# Changing a nanobody against a Roadblock/LAMTOR2 domain

The target was a Roadblock/LAMTOR2 domain-containing protein from Opitutaceae, possibly just one domain of it: MQPDGSVAGEVLGAVIEMPSGGGYDTLAAYADGTARYLNFSGKAIFWDQPDEKIKALCKSLIDSTIPASGAARPRTTLSLPKGDAQVTLLTRSGNYVIVNPPQSVVEAGAALMIEMMNGVKQGKNAPAPKKED

The starting binder was a 120-residue nanobody: DVQLVESGGGLVQPGGSLRLSCAASGDFDFILGMGWYRQAPGKQRELVATIFPMGITDYADSVKGRFTISRDNAKNTVYLQMNSLRPEDTAVYYCNALPMLSDGSPKEYWGQGTLVTVSS

A model of the two together, with the target as the first chain:
């Protein structure tokens, strides 16, 4: 990884955005093991007190982005790209985006989502939804 | 409150197909996940398939490649297409949903079940 337009240093979070309903659904995972889901209408669910399995899945998602990080570009806009899935890598030096991430990233995101939602069914770590600012 | 209504169960020969439907109605903002569990006599209820946001699906290994879950968000309806049915698929199939209620809390709901019998 190089400082000039490539990811440098530790990846602190991964944010998957996928087209839905004229906007995007969002799944975010952070290195501290917390996670968020936002639907296209701005409704959000926060996992602020994750158990060890959620922490491991957040790390697994973040780690899955590292082999593809050479394709990442500095994210210079907050606008949603048309029609494609993307993952944004959060770092201390800035945010970087991979458009159409590899299947390994998609699969890691799926595993996290499944565990988060099953946890909600069991009354785990699912705070009341918040509207995204 | 939220109601789940299943339909599409019945009697079918081995190798046949059925399509289950489940419609959600009631007081909720949107539904985080919908799916199907089944319970055969004398057995614990087990996951069959669930569909979550972002098109993410979770299938039991025993049904992969034979069953397909899909969802119509506008109708708050989940479908289970069951192909290549086997006698061991005989069970009561329960719709399951995780709506976000109007007060902002998610809560799990279950349908009453629909019987699927696979028998010659």
């Amino acid at each position: 990884m190089q400082p000039d337009g490539s990811v440098a240093g530790e990846v602190l979070g991964a944010v998957i955005e996928m087209p839905s309903g004229g906007g995007y659904d969002t799944l975010a995972a952070y290195a501290d093991g917390t996670a968020r889901y936002l639907n296209f209408s701005g409704k959000a669910i926060f996992w602020d007190q994750p158990d060890e399995k959620i922490k491991a899945l957040c790390k697994s998602l973040i780690d899955s982005t590292i082999p593809a990080s050479g394709a990442a570009r500095p994210r210079t806009t907050l606008s949603l790209p048309k029609g494609d899935a993307q993952v944004t890598l959060l770092t201390r030096s800035g945010n970087y985006v991979i458009v159409n991430p590899p299947q390994s990233v998609v699969e890691a995101g799926a595993a996290l989502m499944i565990e988060m939602m099953n946890g909600v069914k069991q009354g785990k770590n699912a705070p009341a939804p918040k509207k995204e600012d | 409150d939220v109601q789940l209504v299943e339909s599409g169960g019945g009697l079918v020969q081995p190798g046949g197909s059925l399509r289950l439907s489940c419609a959600a109605s009631g007081d909720f903002d949107f539904i985080l996940g919908m799916g199907w569990y089944r319970q055969a006599p004398g057995k614990q209820r087990e996951l069959v398939a669930t569909i979550f946001p972002m098109g993410i699906t979770d299938y039991a290994d025993s049904v992969k490649g034979r069953f397909t879950i899909s969802r119509d968000n506008a109708k708050n309806t989940v479908y289970l297409q069951m192909n290549s049915l086997r006698p061991e698929d005989t069970a009561v199939y329960y719709c399951n949903a995780l709506p976000m209620l109007s007060d902002g809390s998610p809560k799990e709901y279950w349908g009453q079940g629909t019987l699927v019998t696979v028998s010659s």

The site combined a helical face, from target Ala110 to Lys121, with strands bearing Tyr37, Lys43 and Ile45. The nanobody's CDR1 loop lay mainly against the strands, CDR2 spanned both surfaces, and CDR3 reached target Ile45, Val120 and Lys121. Numbering is sequential along each chain and follows no antibody scheme.

All structures and binding outcomes here were computed, not measured. Each variant was compared with the template, the best design up to that point.

## 1. Glycine 104 to lysine

Changing glycine 104 to lysine was predicted to make the nanobody bind far worse. This CDR3 glycine had only grazed target Ala128, and the variant had no reliable docking position. So little contact hardly explains the loss, but glycine permits backbone turns that other residues resist, and the loop may have needed one.

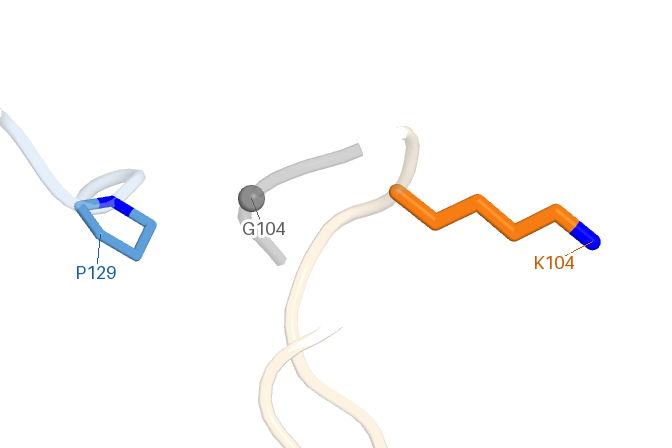
Glycine 104 to lysine, overlaid on the template's pose near target Pro129, with the old residue gray, the new one orange and the target blue. Dashes in these pictures mark polar contacts in a single prediction; the description keeps to bonds found in a majority of the models.

## 2. Threonine 50 to valine, aspartate 58 to asparagine

With threonine 50 changed to valine and aspartate 58 to asparagine, predicted binding dropped steeply. In CDR2, Thr50 had brushed target Lys121 and Asp58 had rested against target Ile114. The pair removed a hydroxyl and a negative charge while roughly preserving size, yet no convincing complex emerged. Either change could have been responsible.

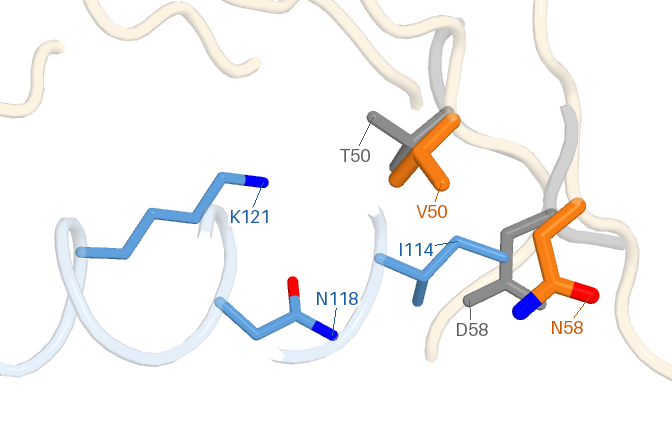
Threonine 50 to valine and aspartate 58 to asparagine, overlaid on the template's pose with target Ile114, Asn118 and Lys121.

## 3. Glycine 104 to histidine, serine 105 to arginine

Once glycine 104 became histidine and serine 105 became arginine, the modelled hold loosened greatly. Gly104 had been at the fringe of the interface, and Ser105 had no consistent target partner. The variant's placement was uncertain. Losing glycine may again have strained CDR3, though the arginine could also have contributed.

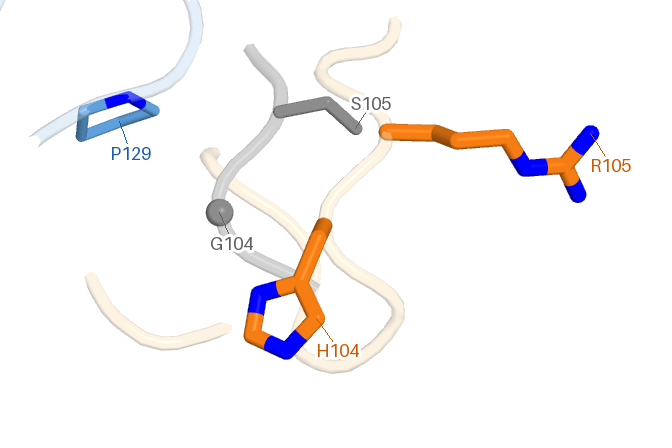
Glycine 104 to histidine and serine 105 to arginine, overlaid on the template's pose near target Pro129.

## 4. Proline 53 to tryptophan

The proline 53 to tryptophan variant was predicted to bind much less strongly than the template. This CDR2 proline had nestled against target Tyr37, Met113 and Met117, where strand met helix. Tryptophan gave no dependable pose, perhaps because it was too bulky or lacked proline's restraint on the backbone.

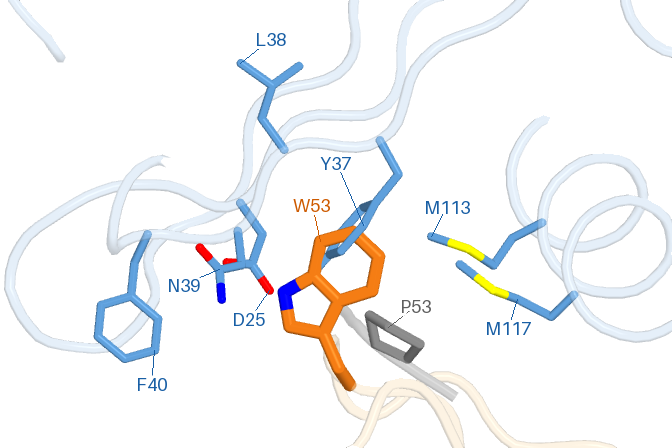
Proline 53 to tryptophan, overlaid on the template's pose among target residues including Tyr37, Met113 and Met117.

## 5. Glutamate 108 to arginine

Built from the template, the glutamate 108 to arginine variant was by far the weaker binder in the prediction. Glu108, in CDR3, had lain against target Lys121, and the variant could not be placed with confidence. Putting a positive charge beside that lysine plausibly turned attraction into repulsion.

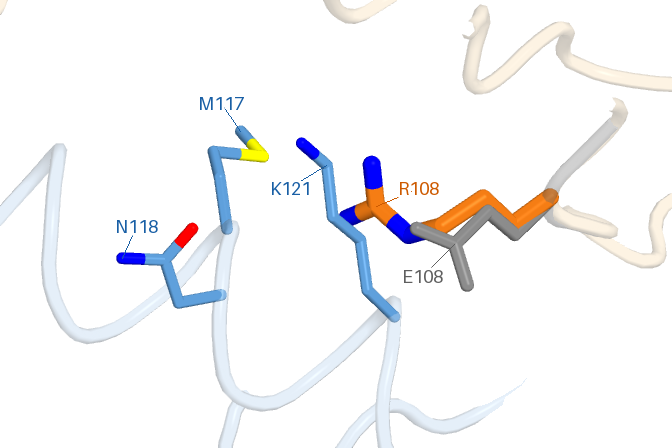
Glutamate 108 to arginine, overlaid on the template's pose with target Met117, Asn118 and Lys121.

## 6. Isoleucine 56 to valine

Changing isoleucine 56 to valine was predicted to make the nanobody bind better. Both residues sat in CDR2 against target Ala110, Met113 and Ile114, so the contacts alone did not explain the gain. Valine keeps the branched, hydrophobic shape with one carbon fewer and may have fitted the helix more comfortably. This variant became the template.

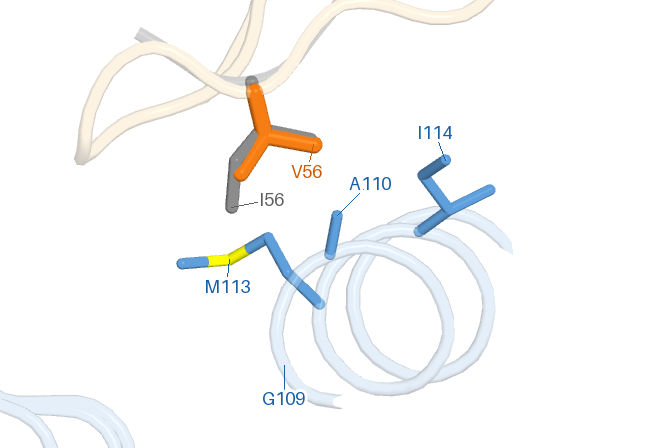
Isoleucine 56 to valine beside target Gly109, Ala110, Met113 and Ile114.

## 7. Glycine 104 to aspartate

With glycine 104 changed to aspartate, predicted binding fell sharply. The glycine now lightly touched target Lys130, a seemingly suitable partner for an acid, but no trustworthy pose resulted. Since both charges had fared badly here, loop shape or limited room seemed a likelier cause than electrostatics.

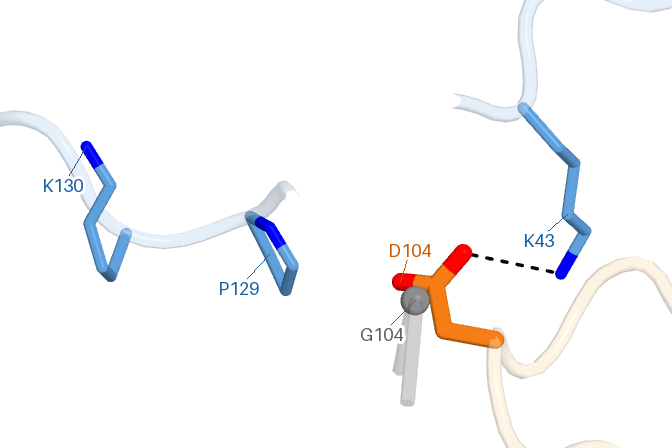
Glycine 104 to aspartate, with target Lys43, Pro129 and Lys130.

## 8. Methionine 100 to isoleucine

When methionine 100 became isoleucine, the computed hold slackened considerably. This CDR3 methionine had pressed against target Ile45, which isoleucine only skimmed. The nanobody shifted, and its Leu32 lost contact with Ile45 too. Hydrophobicity was apparently not enough, and methionine's flexible reach may have mattered.

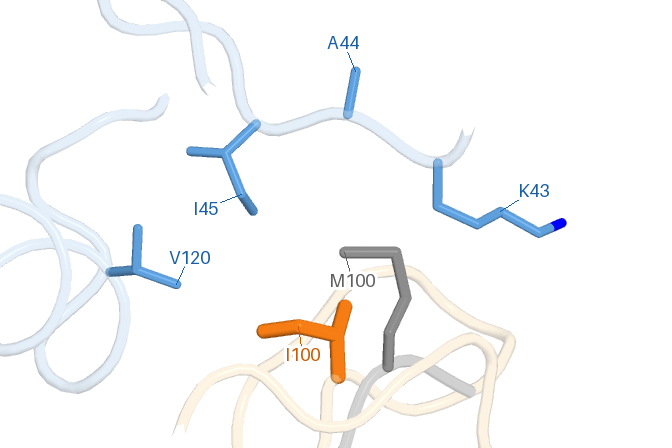
Methionine 100 to isoleucine beside target Lys43, Ala44, Ile45 and Val120.

## 9. Phenylalanine 30 to valine, threonine 57 to isoleucine

The variant combining phenylalanine 30 to valine with threonine 57 to isoleucine was predicted to bind more strongly than the template. In CDR1, Phe30 had leaned on target Tyr37, Asn39 and Phe40, whereas valine just brushed Asn39 and Lys43. Position 57, in CDR2, grazed target Ile114 before and after.

Elsewhere, the nanobody's Pro106 gained contact with target Ile45. Removing the ring may have let the loops settle differently, but neither change could be credited alone. Both were carried into the new template.

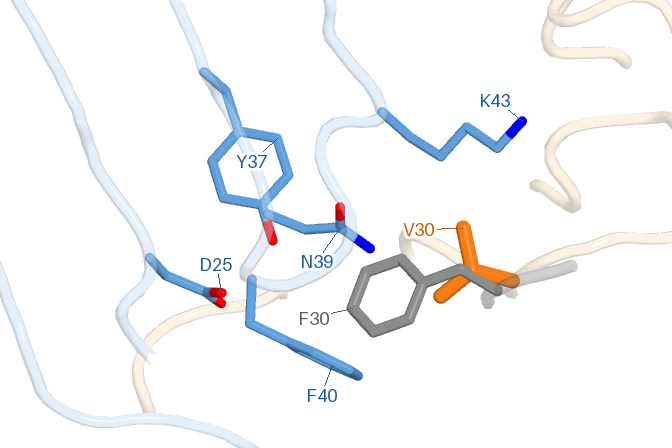
Phenylalanine 30 to valine, with target Tyr37, Asn39, Phe40 and Lys43.

## 10. Phenylalanine 52 to methionine

The phenylalanine 52 to methionine variant came out as a much weaker predicted binder than its template. The CDR2 ring had covered target Ile114 and Met117, and without it the docking was unresolved. A flexible chain probably could not replace a broad, rigid surface against this helix.

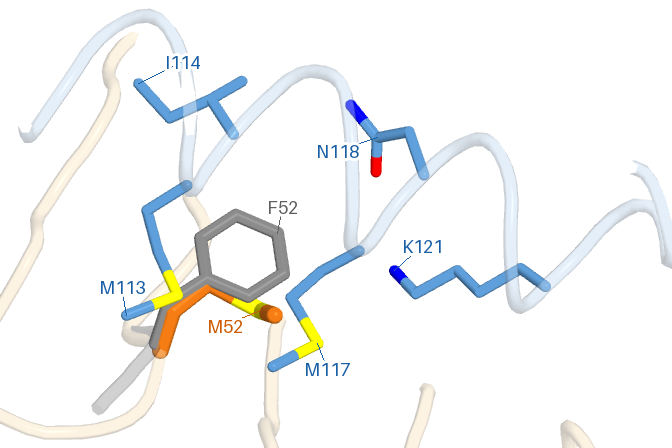
Phenylalanine 52 to methionine, overlaid on the template's pose with target residues including Ile114 and Met117.

## 11. Leucine 32 to phenylalanine, proline 53 to leucine

Changing leucine 32 to phenylalanine and proline 53 to leucine was expected to make binding far worse. Leu32, in CDR1, had met target Tyr37, Ile45 and Met117, sharing the tyrosine and methionine with Pro53. No credible pose remained. Enlarging both may have crowded this hydrophobic patch, though their effects were not separated.

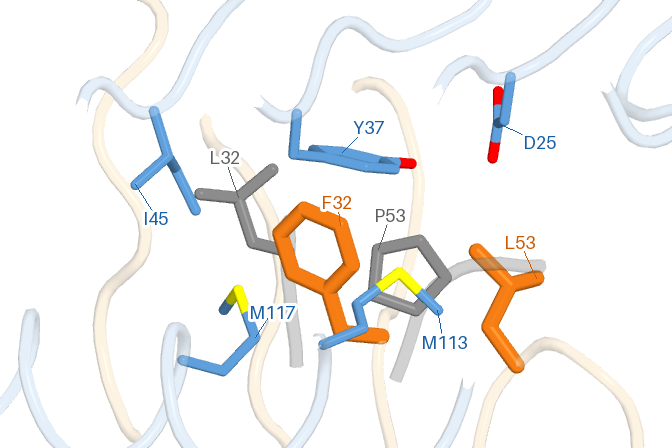
Leucine 32 to phenylalanine and proline 53 to leucine, with target Tyr37, Ile45, Met113 and Met117.

## 12. Proline 53 to asparagine, glutamate 108 to aspartate

Given proline 53 to asparagine and glutamate 108 to aspartate, predicted binding dropped a long way. The variant had no settled placement. Asparagine brought a polar group to proline's spot against target Tyr37, Met113 and Met117, while aspartate shortened the acid beside target Lys121. Either could have hurt.

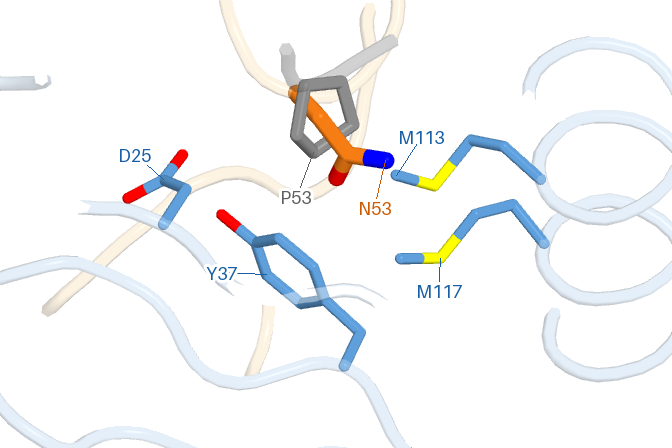
Proline 53 to asparagine, overlaid on the template's pose with target Asp25, Tyr37, Met113 and Met117.

## 13. Aspartate 29 to glutamate, isoleucine 57 to leucine

With aspartate 29 changed to glutamate and isoleucine 57 to leucine, the modelled hold stayed about level. Glutamate preserved CDR1's packing and salt bridge with target Lys43, and leucine skimmed target Ile114 as isoleucine had. The long, flexible lysine could seemingly accommodate either acid. The template was kept.

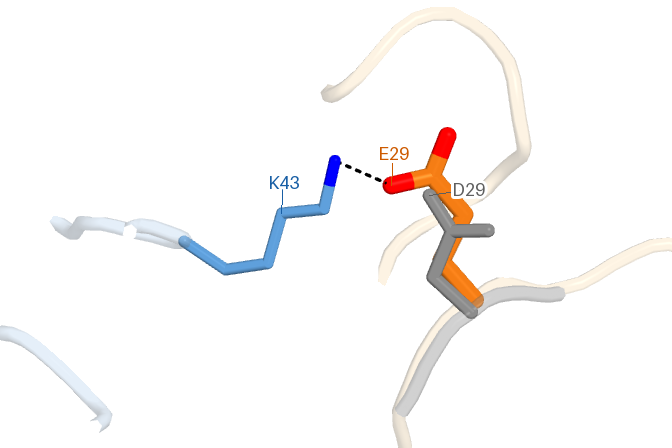
Aspartate 29 to glutamate beside target Lys43.

## 14. Methionine 100 to glutamate

The methionine 100 to glutamate variant was predicted to bind far less strongly than the template. Met100 had by now been resting on both target Lys43 and Ile45. Glutamate might have paired with the lysine, but no reliable complex appeared. Together with the isoleucine result, this suggested a need for both reach and nonpolar character.

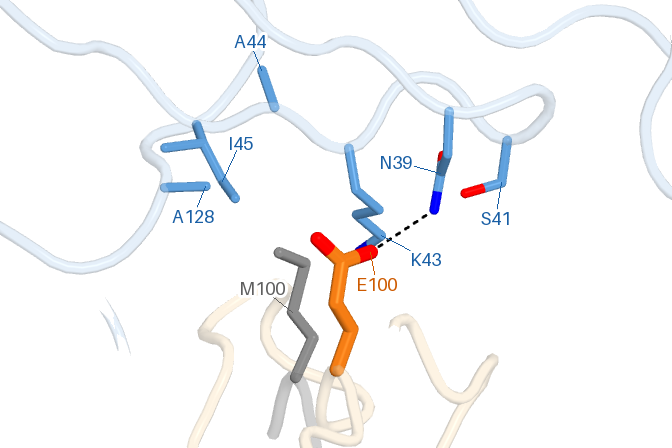
Methionine 100 to glutamate, with target residues including Lys43, Ala44 and Ile45.

## 15. Aspartate 29 to proline, isoleucine 57 to leucine

Adding aspartate 29 to proline and isoleucine 57 to leucine to the template gave a much weaker predicted binder. Its position on the target was uncertain. Leu57 had been tolerated alongside Glu29, making proline the likelier cause: it could not form the salt bridge to target Lys43 and may have distorted CDR1.

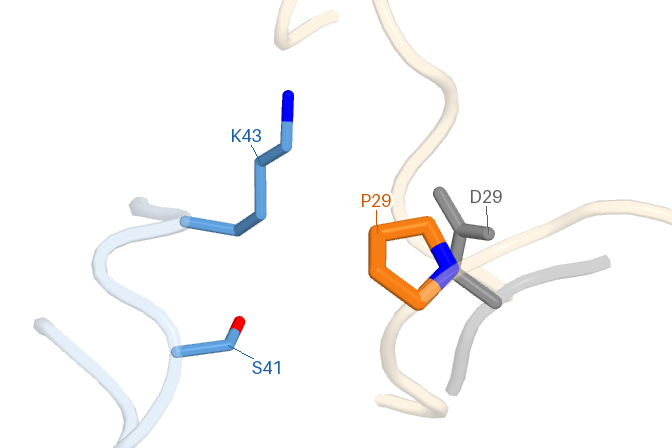
Aspartate 29 to proline near target Ser41 and Lys43.

## 16. Valine 30 to leucine, phenylalanine 52 to methionine

Changing valine 30 to leucine and phenylalanine 52 to methionine was predicted to worsen binding greatly. Val30 had made only glancing contact with target Asn39 and Lys43, while Phe52 had lain on Ile114 and Met117. The docking was again unconvincing. Met52 alone had done as much, so little could be learned about Leu30.

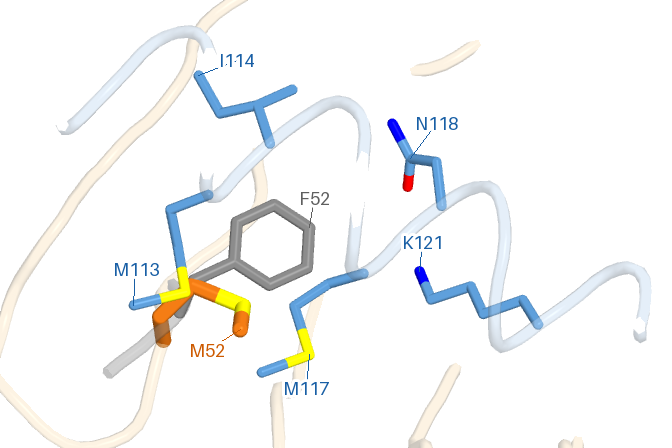
Phenylalanine 52 to methionine, overlaid on the template's pose near target Met113, Ile114 and Met117.

## 17. Proline 53 to asparagine, lysine 107 to glutamate

With proline 53 changed to asparagine and lysine 107 to glutamate, computed binding plunged. No dependable pose was found. Lys107, in CDR3, had no lasting target contact, so suspicion fell on losing proline's fit against target Tyr37, Met113 and Met117. Asparagine was never tried alone, however.

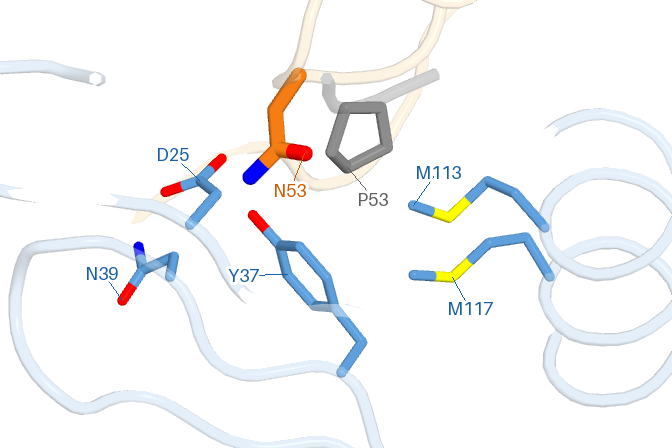
Proline 53 to asparagine, overlaid on the template's pose with target residues including Tyr37, Met113 and Met117.

## 18. Valine 30 to phenylalanine, valine 56 to isoleucine

Once valine 30 returned to phenylalanine and valine 56 to isoleucine, the predicted hold loosened markedly. Phe30 now pressed on target Lys43 and Ile45, and Ile56 kept valine's three helical partners, but the nanobody moved.

Its Asn73 gained a hydrogen bond to target Ser20 and contact with Phe40, and its Met100 reached target Val120. Meanwhile, its Leu32, Phe52 and Pro53 lost target Tyr37, Ile114 and Met117, respectively. The new contacts apparently did not make up for that central packing.

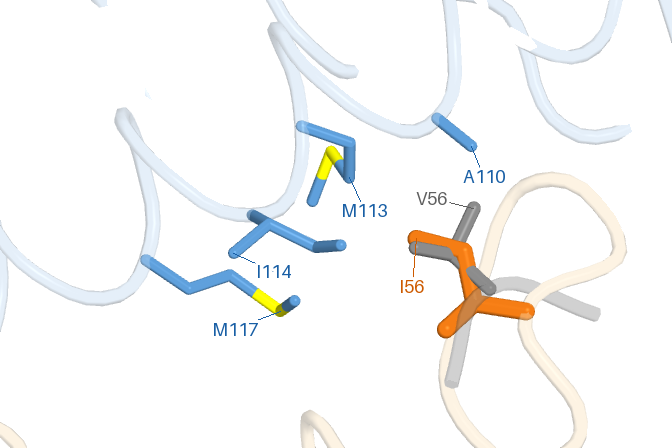
Valine 56 to isoleucine beside target Ala110, Met113, Ile114 and Met117.

## The final design

The best design was variant 9, carrying isoleucine 56 to valine, phenylalanine 30 to valine and threonine 57 to isoleucine. It had a confidently modelled interface and was predicted to bind far better than the starting nanobody.

Its sequence was: DVQLVESGGGLVQPGGSLRLSCAASGDFDVILGMGWYRQAPGKQRELVATIFPMGVIDYADSVKGRFTISRDNAKNTVYLQMNSLRPEDTAVYYCNALPMLSDGSPKEYWGQGTLVTVSS

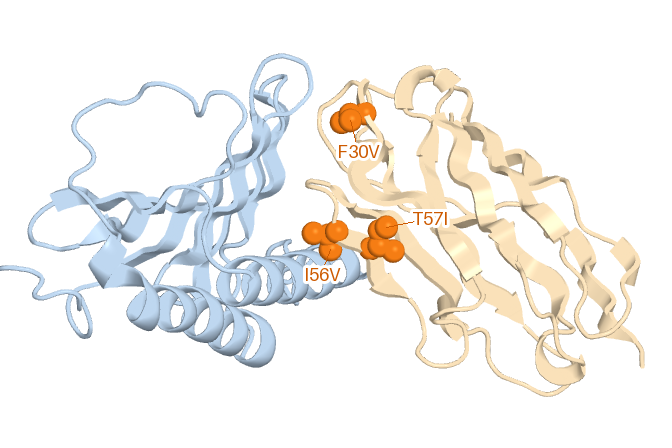
The final complex, with the target pale blue, the nanobody pale orange and the side chains that differ from the start as orange spheres.

## What this target wants

The predictions favored a close hydrophobic fit around target Tyr37, Ile45, Met113, Ile114 and Met117. On the nanobody, that meant an aromatic ring at 52, a compact proline at 53, valine over isoleucine at 56 and a long, nonpolar methionine at 100. Leu32 belonged to this core but was never changed alone. Val30 and Ile57 were favored as a pair.

Around the core, the models favored an acid at 29, of either length, facing target Lys43, and glutamate at 108 beside target Lys121. Several other nanobody contacts went untested: Met54 against a broad patch including target Ile16, Met18, Leu27 and Tyr37, the hydrogen bond from Asn96 to Lys121, and Leu98 and Pro106 against Val120.

The predictions argued against added bulk in the core, a branched or charged residue at 100, a positive charge at 108 and the loss of Gly104, even though that glycine scarcely met the target.